The target is 7,8-dihydroneopterin aldolase from Chloroflexota: MKSKKSDLIFLEGMRFYAFHGNNVEERTSGQPFVVDLEAKIDLLAAGISDNLSDTVSYTHLYKVVKSEMEASPKSLLESVANSIAQKILDSYPIDEIKVRLKKTNPPIKGACLSGAGVEVVRVRTGHQDSAPAKPLLL

The starting binder is a nanobody, numbered sequentially along its chain: QVQLQESGGGLVQPGGSLRLSCAASGSPVSDLRMGWYRQPPGKQREWVATIFVAGKIKYADSVKGRFAISRDNAKNTVYLQMNDLKPEDTAVYYCNARRFEGESWGQGTQVTVSS

Computed backbone of the complex, before any changes:
Amino acid sequence: MKSKKSDLIFLEGMRFYAFHGNNVEERTSGQPFVVDLEAKIDLLAAGISDNLSDTVSYTHLYKVVKSEMEASPKSLLESVANSIAQKILDSYPIDEIKVRLKKTNPPIKGACLSGAGVEVVRVRTGHQDSAPAKPLLL
Amino acid sequence: QVQLQESGGGLVQPGGSLRLSCAASGSPVSDLRMGWYRQPPGKQREWVATIFVAGKIKYADSVKGRFAISRDNAKNTVYLQMNDLKPEDTAVYYCNARRFEGESWGQGTQVTVSS
């Protein structure tokens, strides 16, 4: 028996100062960002065993987010969020991950808002008794 | 670009053992999600085992306890130790490597379990 697909590990409100953005001011001066993360993983085994080896450490997930946020700046938040998601899916046995990345003070002329950003959901492929998806050609 | 070469396949009697190797080039195996897949005669390719970048390992139920995946970073090689082999393990075995930009497959190595 396995737990429902709704089990997750989460990190909320991870704050970073970084230089991602398509605007010159963003790339030269930087700005604050907030990242939220939800990682779907079956937690039943860890809940029974009380062994850290049966789960994924949220400290390790934080370190991946930090590394990606502090890497070379990207123009699009979609690219940053996708990179975080894919790196985690390649590193840990997580079934699905949601990454929300926002600028808390985006440089939008005249705007009055709490933040602007993206939220991506990525699913690990090729893990069951079926062939993996066909590779993209380019 | 990651390139993969499998080796170690062959003919073995039921109950026997084989060790498959997957030599990688173009990236350290420690940076890749590495896996083994197999295609039995007349069937679709199926997942066997994965070793994740951080070192966690998962197996298909049909091979758990009999097969062991491992990697040797110095030789840039991933292994599949196959013990207590059964006729239903007969297949072409493929190595797979995955990272953000996509995935790579080896050419496959034949494993035949027969008396």
């Amino acid at each position: 028996m396995k737990s429902k697909k709704s089990d997750l590990i989460f990190l909320e409100g991870m704050r970073f100062y970084a230089f991602h953005g398509n605007n010159v001011e963003e790339r030269t001066s930087g700005q604050p960002f907030v990242v939220d993360l939800e990682a779907k993983i079956d937690l039943l085994a860890a809940g029974i065993s009380d062994n850290l080896s049966d789960t994924v450490s949220y400290t390790h997930l934080y370190k991946v987010v930090k590394s990606e946020m502090e890497a070379s700046p990207k123009s699009l938040l979609e690219s940053v969020a996708n990179s975080i998601a894919q790196k985690i899916l390649d590193s840990y046995p997580i079934d699905e991950i949601k990454v929300r990345l926002k600028k808390t003070n985006p440089p939008i002329k005249g705007a009055c808002l709490s933040g602007a950003g993206v939220e991506v959901v990525r699913v690990r492929t090729g893990h069951q008794d079926s062939a993996p998806a066909k590779p993209l050609l380019l | 670009q990651v390139q993969l070469q499998e080796s170690g396949g062959g003919l073995v009697q039921p109950g026997g053992s084989l060790r498959l190797s997957c030599a990688a080039s173009g990236s350290p195996v420690s940076d890749l999600r590495m896996g083994w897949y197999r295609q039995p005669p007349g069937k679709q390719r199926e997942w066997v085992a994965t070793i994740f970048v951080a070192g966690k390992i998962k197996y298909a139920d049909s091979v758990k306890g009999r097969f062991a995946i491992s990697r040797d970073n110095a030789k840039n090689t991933v292994y599949l130790q196959m013990n207590d082999l059964k006729p239903e393990d007969t297949a072409v075995y493929y190595c797979n490597a995955r990272r953000f930009e996509g995935e790579s497959w080896g050419q496959g190595t034949q494993v035949t379990v027969s008396s």

Every structure and binding effect described here is a computational prediction, not a measurement.

Q: Is F52Y+K56L predicted to strengthen the binder's hold on the target?

A: No, predicted binding gets far weaker. In the binder's CDR2, F52 rests against target S91, Y92, P93 and R124, while K56 touches P93 and hydrogen-bonds to the backbone of target S53. The variant has no reliable pose, and either swap could be responsible.

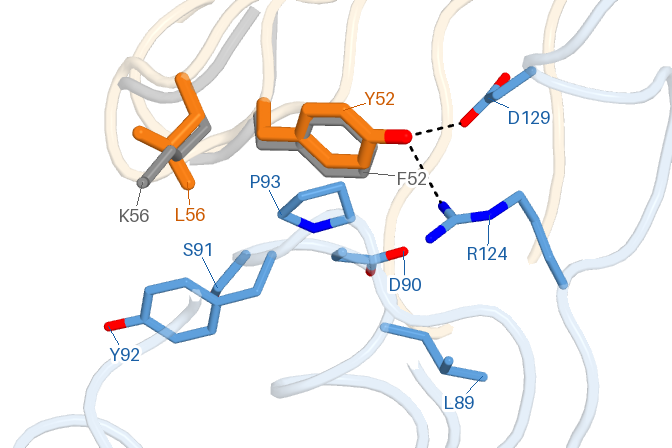
F52Y+K56L near target S91, Y92, P93 and R124, with old side chains gray, new ones orange and target residues blue. In every panel, a dashed line is a polar contact in that particular model; the text follows the consensus of the predictions, so the two can differ.

Q: Is predicted binding gained or reduced with R33I+F52M?

A: Greatly reduced. Binder R33, in CDR1, forms a salt bridge with target D90 and a hydrogen bond to the L89 backbone. Isoleucine's side chain can make neither, and methionine replaces the flat ring at 52. No convincing pose emerges to separate their effects.

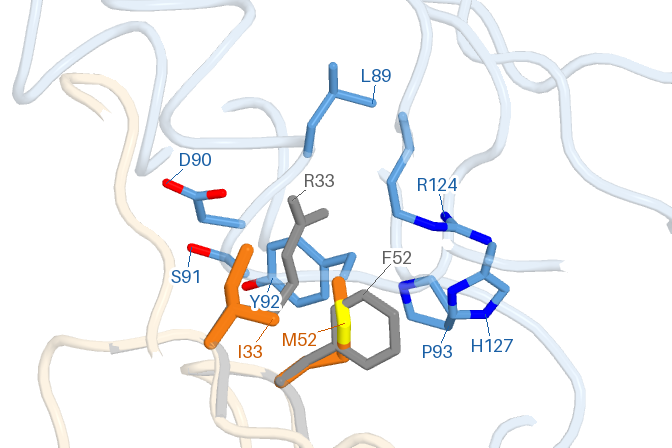
R33I+F52M laid onto the earlier pose, beside target L89, D90, Y92 and R124.

Q: Would F52R+K58E be expected to outcompete the running best?

A: No, it would plausibly lose badly. Binder F52 and K58 both touch target P93. One gains a charge and the other has its charge reversed, but the pose is too uncertain to show which matters.

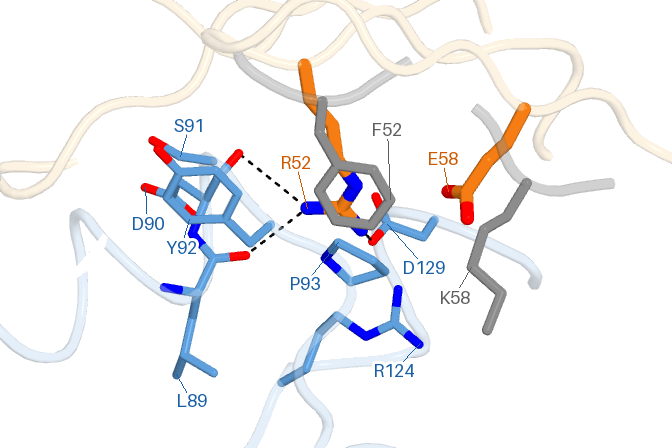
F52R+K58E near target Y92, P93 and R124.

Q: Briefly: F52L and predicted binding?

A: Impairs it severely, leaving no dependable pose. Leucine is still hydrophobic, so this single swap suggests that the surface formed by target S91, Y92, P93 and R124 needs the breadth of phenylalanine's ring.

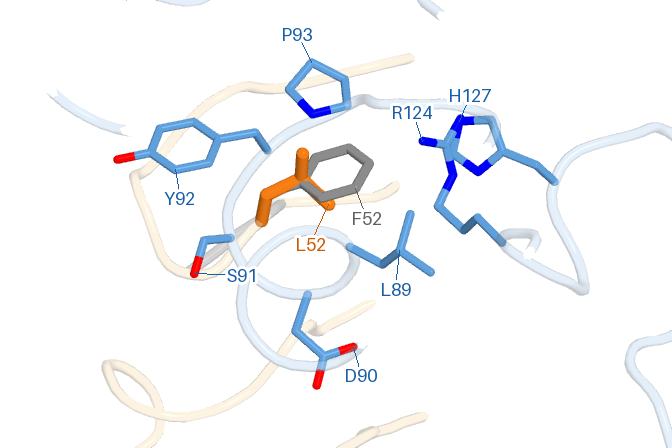
F52L laid onto the earlier pose, beside target S91, Y92, P93 and R124.

Q: Should I expect R33Q+F100Y to leave binding intact, or change it?

A: Expect a large change for the worse. Glutamine gives up the salt bridge to target D90, while tyrosine adds a hydroxyl to a CDR3 ring that lay against target N82, S83 and Q86. With no trustworthy pose, the cause stays open.

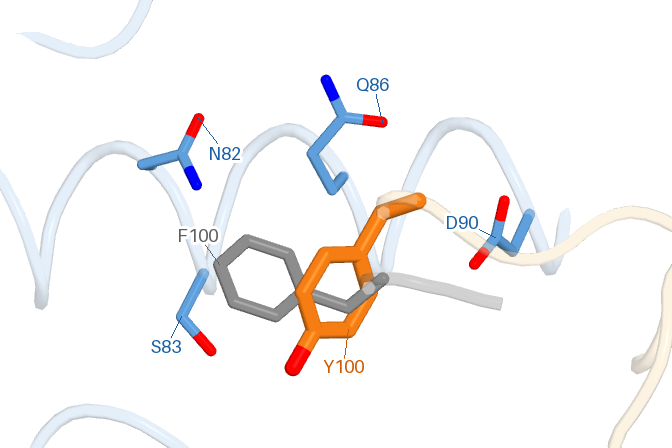
F100Y beside target N82, S83, Q86 and D90.

Q: What does A54Y do to predicted affinity?

A: Reduces it sharply. Binder A54, in CDR2, sits against target S91 and Y92 and shares a backbone-to-backbone hydrogen bond with S91. The variant finds no clear pose, perhaps because so close an approach leaves little room for tyrosine.

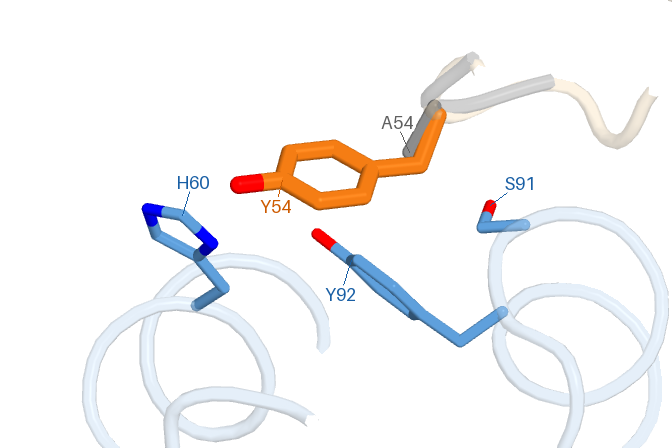
A54Y laid onto the earlier pose, near target H60, S91 and Y92.

Q: Does K56F strengthen binding in the model?

A: Yes, predicted binding strengthens, and this design becomes the running best. Binder position 56 loses its hydrogen bond to target S53 but now lies against Y92 as well as P93. Elsewhere, binder F100 leaves target N82. An uncharged side chain may suit this tyrosine and proline patch better than lysine does.

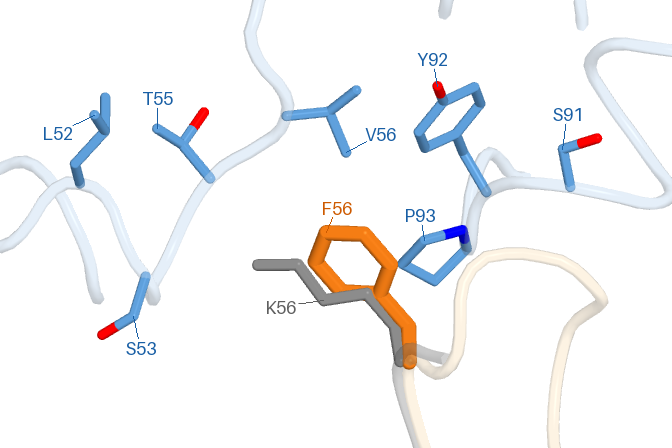
K56F beside target S53, Y92 and P93.

Q: Is computed binding gained or reduced with R33Y+F56M?

A: Reduced. Binder Y33 still touches target D90 and hydrogen-bonds to R124, but the salt bridge and the bond to L89 go. M56 keeps target Y92 and P93 and adds V56. The pose shifts, letting binder Y37 and E103 hydrogen-bond to target H127. These gains evidently fall short, though neither swap can be singled out.

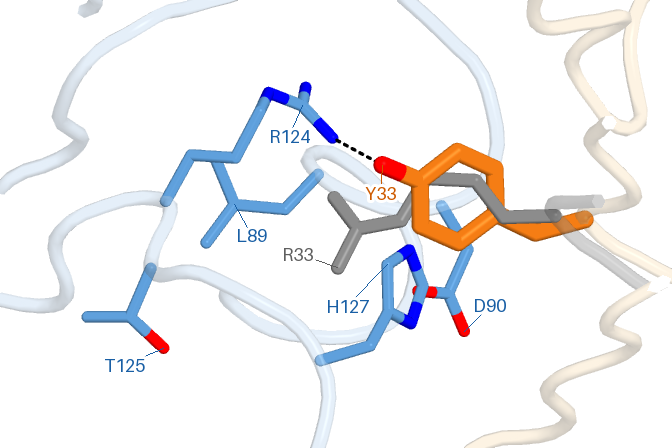
R33Y near target L89, D90, R124 and H127.

Q: Would K58R+E101Y be expected to outcompete the running best?

A: Plausibly not; they look evenly matched. Binder R58 keeps target P93 and, in a shifted pose, avoids the lysine's closeness to positively charged R124. In CDR3, Y101 loses the glutamate's hydrogen bond to target N82. A gain and a loss may cancel.

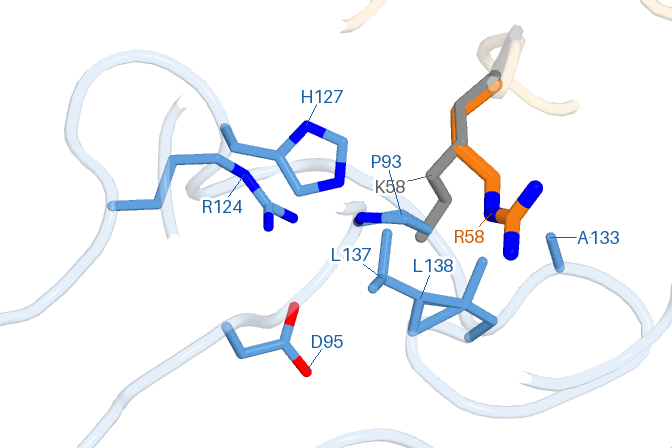
K58R near target P93, D95 and R124.

Q: Briefly: R33M and modelled binding?

A: No real effect. The pose shifts, and methionine keeps only a contact with target D90, dropping the salt bridge and the bond to L89. However, binder positions 33 and 58 no longer hold positive charges near target R124, which may compensate.

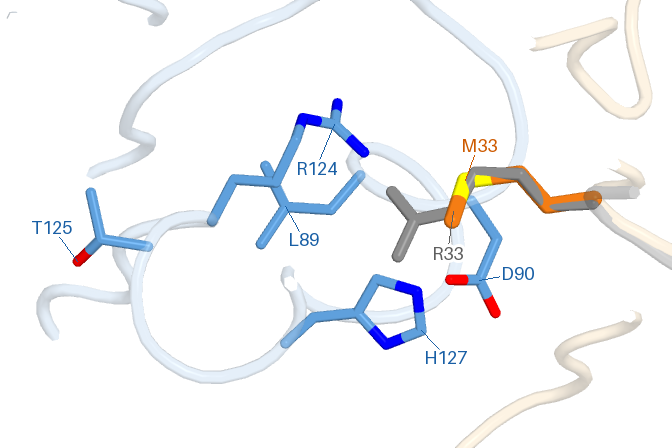
R33M near target L89, D90 and R124.

Q: Should I expect A54D+F56Y to preserve binding, or change it?

A: Expect it to become much worse, with no reliable pose. Both binder positions lay against target Y92. Aspartate may be hard to accommodate where the backbones meet at target S91, but this pair alone cannot establish that.

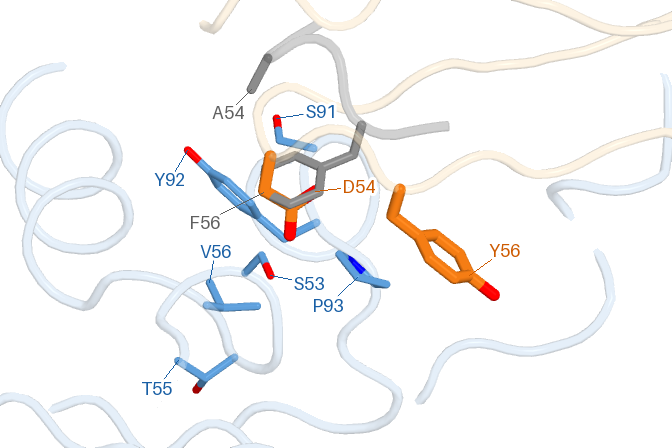
A54D+F56Y near target S91, Y92 and P93.

Q: What does F56Q do to computed affinity?

A: Leaves it about the same. Glutamine loses target Y92, keeps P93 and hydrogen-bonds to the backbone of T55. A neutral polar side chain can apparently stand in for the ring, though the running best keeps F56.

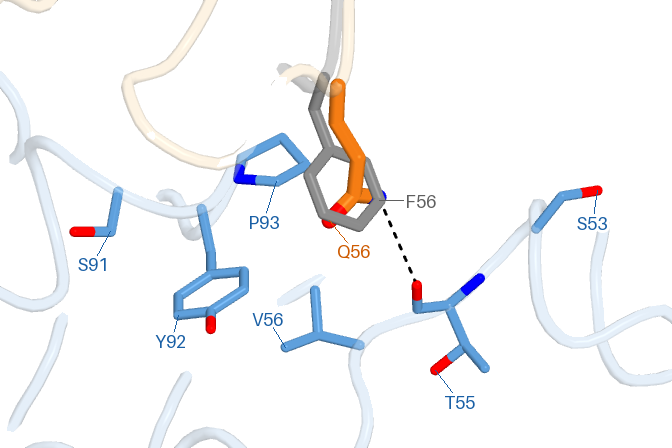
F56Q beside target T55, Y92 and P93.

Q: Is V53R+Y59H predicted to strengthen binding?

A: No, predicted binding stays about level. In CDR2, R53 preserves valine's contacts with target D90 and S91, including the backbone bond to D90. It also reaches target K87, but the like charges may offset that contact. Binder position 59 has no lasting contact before or after, while F100 regains target N82 and loses its backbone bond to D90.

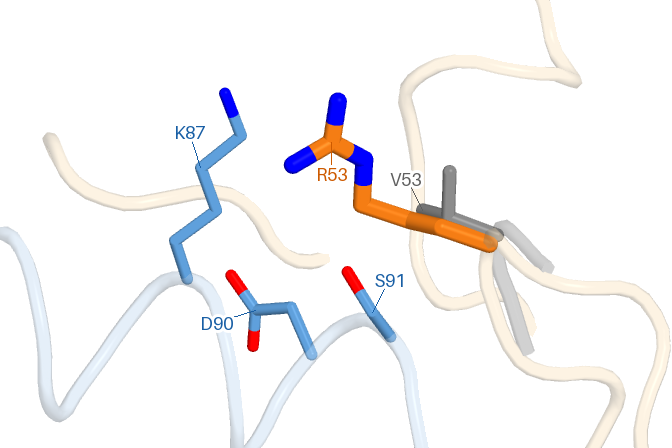
V53R beside target K87, D90 and S91.

Q: Is modelled binding gained or reduced with K58R+R99H?

A: Gained, and both swaps enter the running best. Binder R58 stays on target P93 without the lysine's proximity to R124. CDR3 position 99 only grazes target D90 either way, and binder F100 loses its backbone bond to D90. Reduced repulsion could help, but neither swap is tested alone.

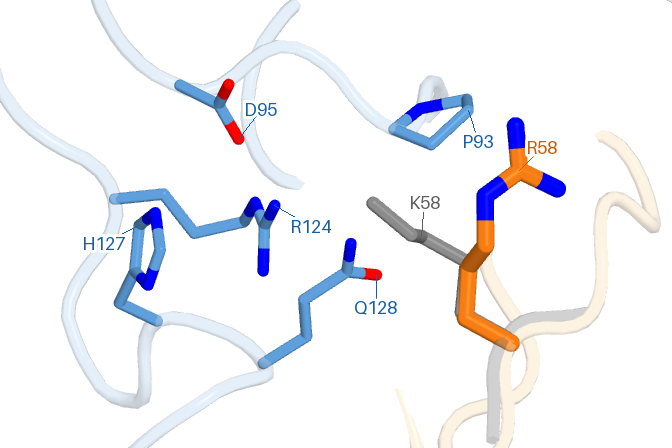
K58R near target P93, D95 and R124.

Q: Would F52L be expected to outcompete this running best?

A: No, it would plausibly lose by a wide margin. This time there is a pose to inspect: leucine touches target D90, S91, Y92 and P93 but misses R124. Binder R33 loses R124 and its bond to L89, while R58 comes near R124's like charge. The ring seems to organize its neighbours as well as cover the target.

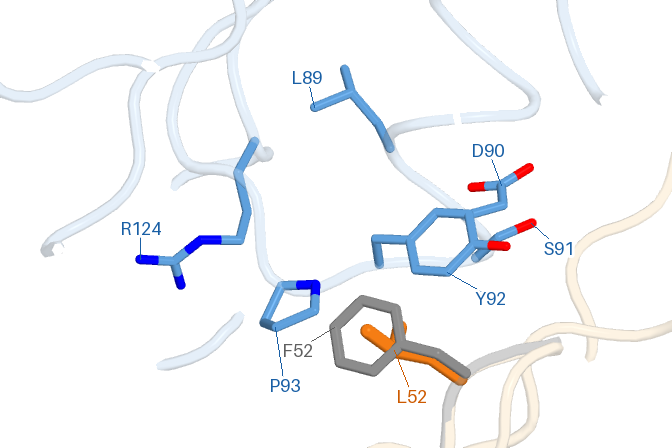
F52L beside target D90, S91, Y92, P93 and R124.

Q: Briefly: F56Y and predicted binding?

A: Essentially no effect, so F56 stays. Tyrosine keeps target Y92 and P93, and adds contact with V56 and a hydrogen bond to the T55 backbone, without evident benefit. This tolerance points to A54D as the likelier cause of the earlier A54D+F56Y loss.

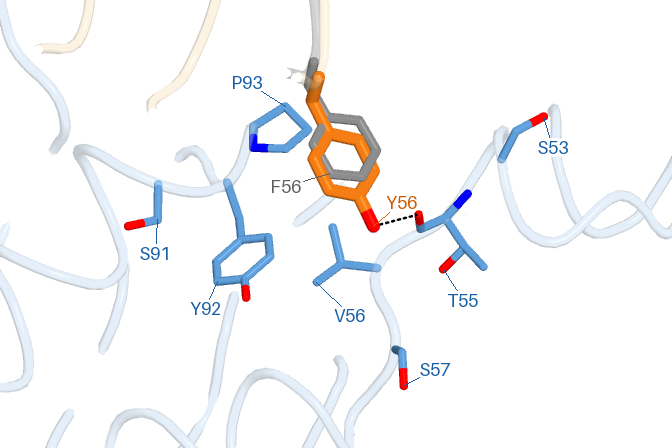
F56Y beside target T55, V56, Y92 and P93.

Q: Should I expect H99R+F100G to leave binding intact, or change it?

A: Expect a change for the better; this becomes the running best. Binder position 99 returns to arginine, still just brushing target D90. Glycine gives up the ring's contacts with target S83 and Q86, but the pose shifts and the backbone bond to D90 returns. Added flexibility may let CDR3 settle against the helix, although the swaps are not separated.

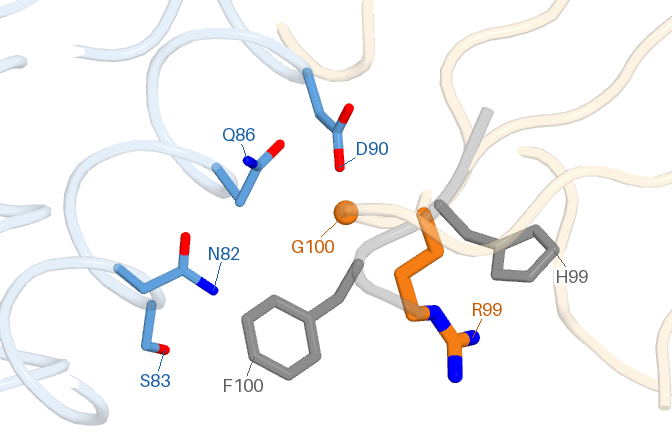
H99R+F100G near target S83, Q86 and D90.

Q: What does A54H+R98H do to predicted affinity?

A: Reduces it. Binder H54 keeps alanine's contacts with target S91 and Y92, backbone bond included. In CDR3, H98 still touches target T125 but loses arginine's hydrogen bond to it. That loss, extra bulk at 54, or both could be responsible.

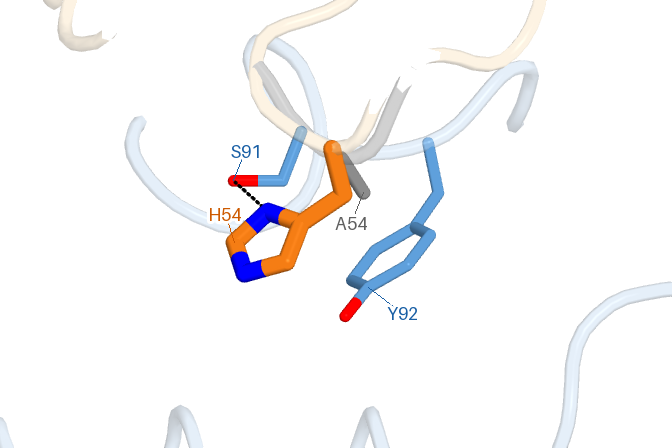
A54H beside target S91 and Y92.

The best design overall carries K56F+K58R+F100G, has a confidently modelled interface, and is predicted to bind far better than the start: QVQLQESGGGLVQPGGSLRLSCAASGSPVSDLRMGWYRQPPGKQREWVATIFVAGFIRYADSVKGRFAISRDNAKNTVYLQMNDLKPEDTAVYYCNARRGEGESWGQGTQVTVSS

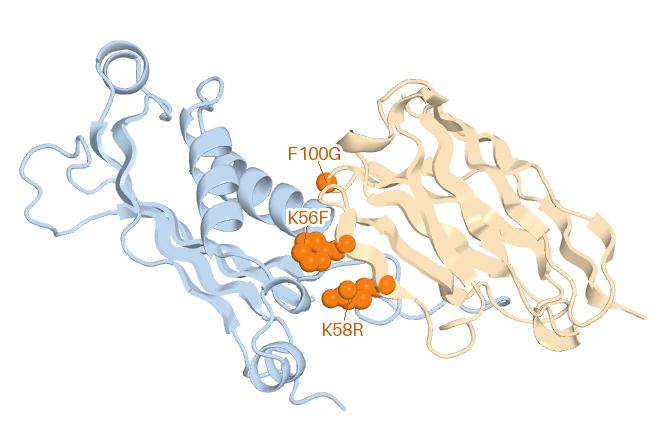
The final complex, with the target pale blue, the binder pale orange and side chains that differ from the start as orange spheres.

The predictions favor a binder that grips the target's helix end at L89 to S91 and the adjoining loop residues Y92 and P93. Backbone hydrogen bonds carry much of this grip, from binder V53 and G100 to target D90 and from binder A54 to target S91. Phenylalanine is favored at binder 52 and a small side chain at 54. Position 56 does better uncharged than as lysine, with phenylalanine, tyrosine and glutamine about equal.

Binder R33 pairs with target D90, although methionine does about as well. Binder R98, Y37 and W47 hold the target loop from T125 to Q128. Arginine at binder 58 and glycine at 100 are favored too, though each arrives with a partner swap.

The predictions discourage replacing binder F52, putting bulk or negative charge at 54 and, more tentatively, giving up R98's hydrogen bond or crowding positive charge near target R124.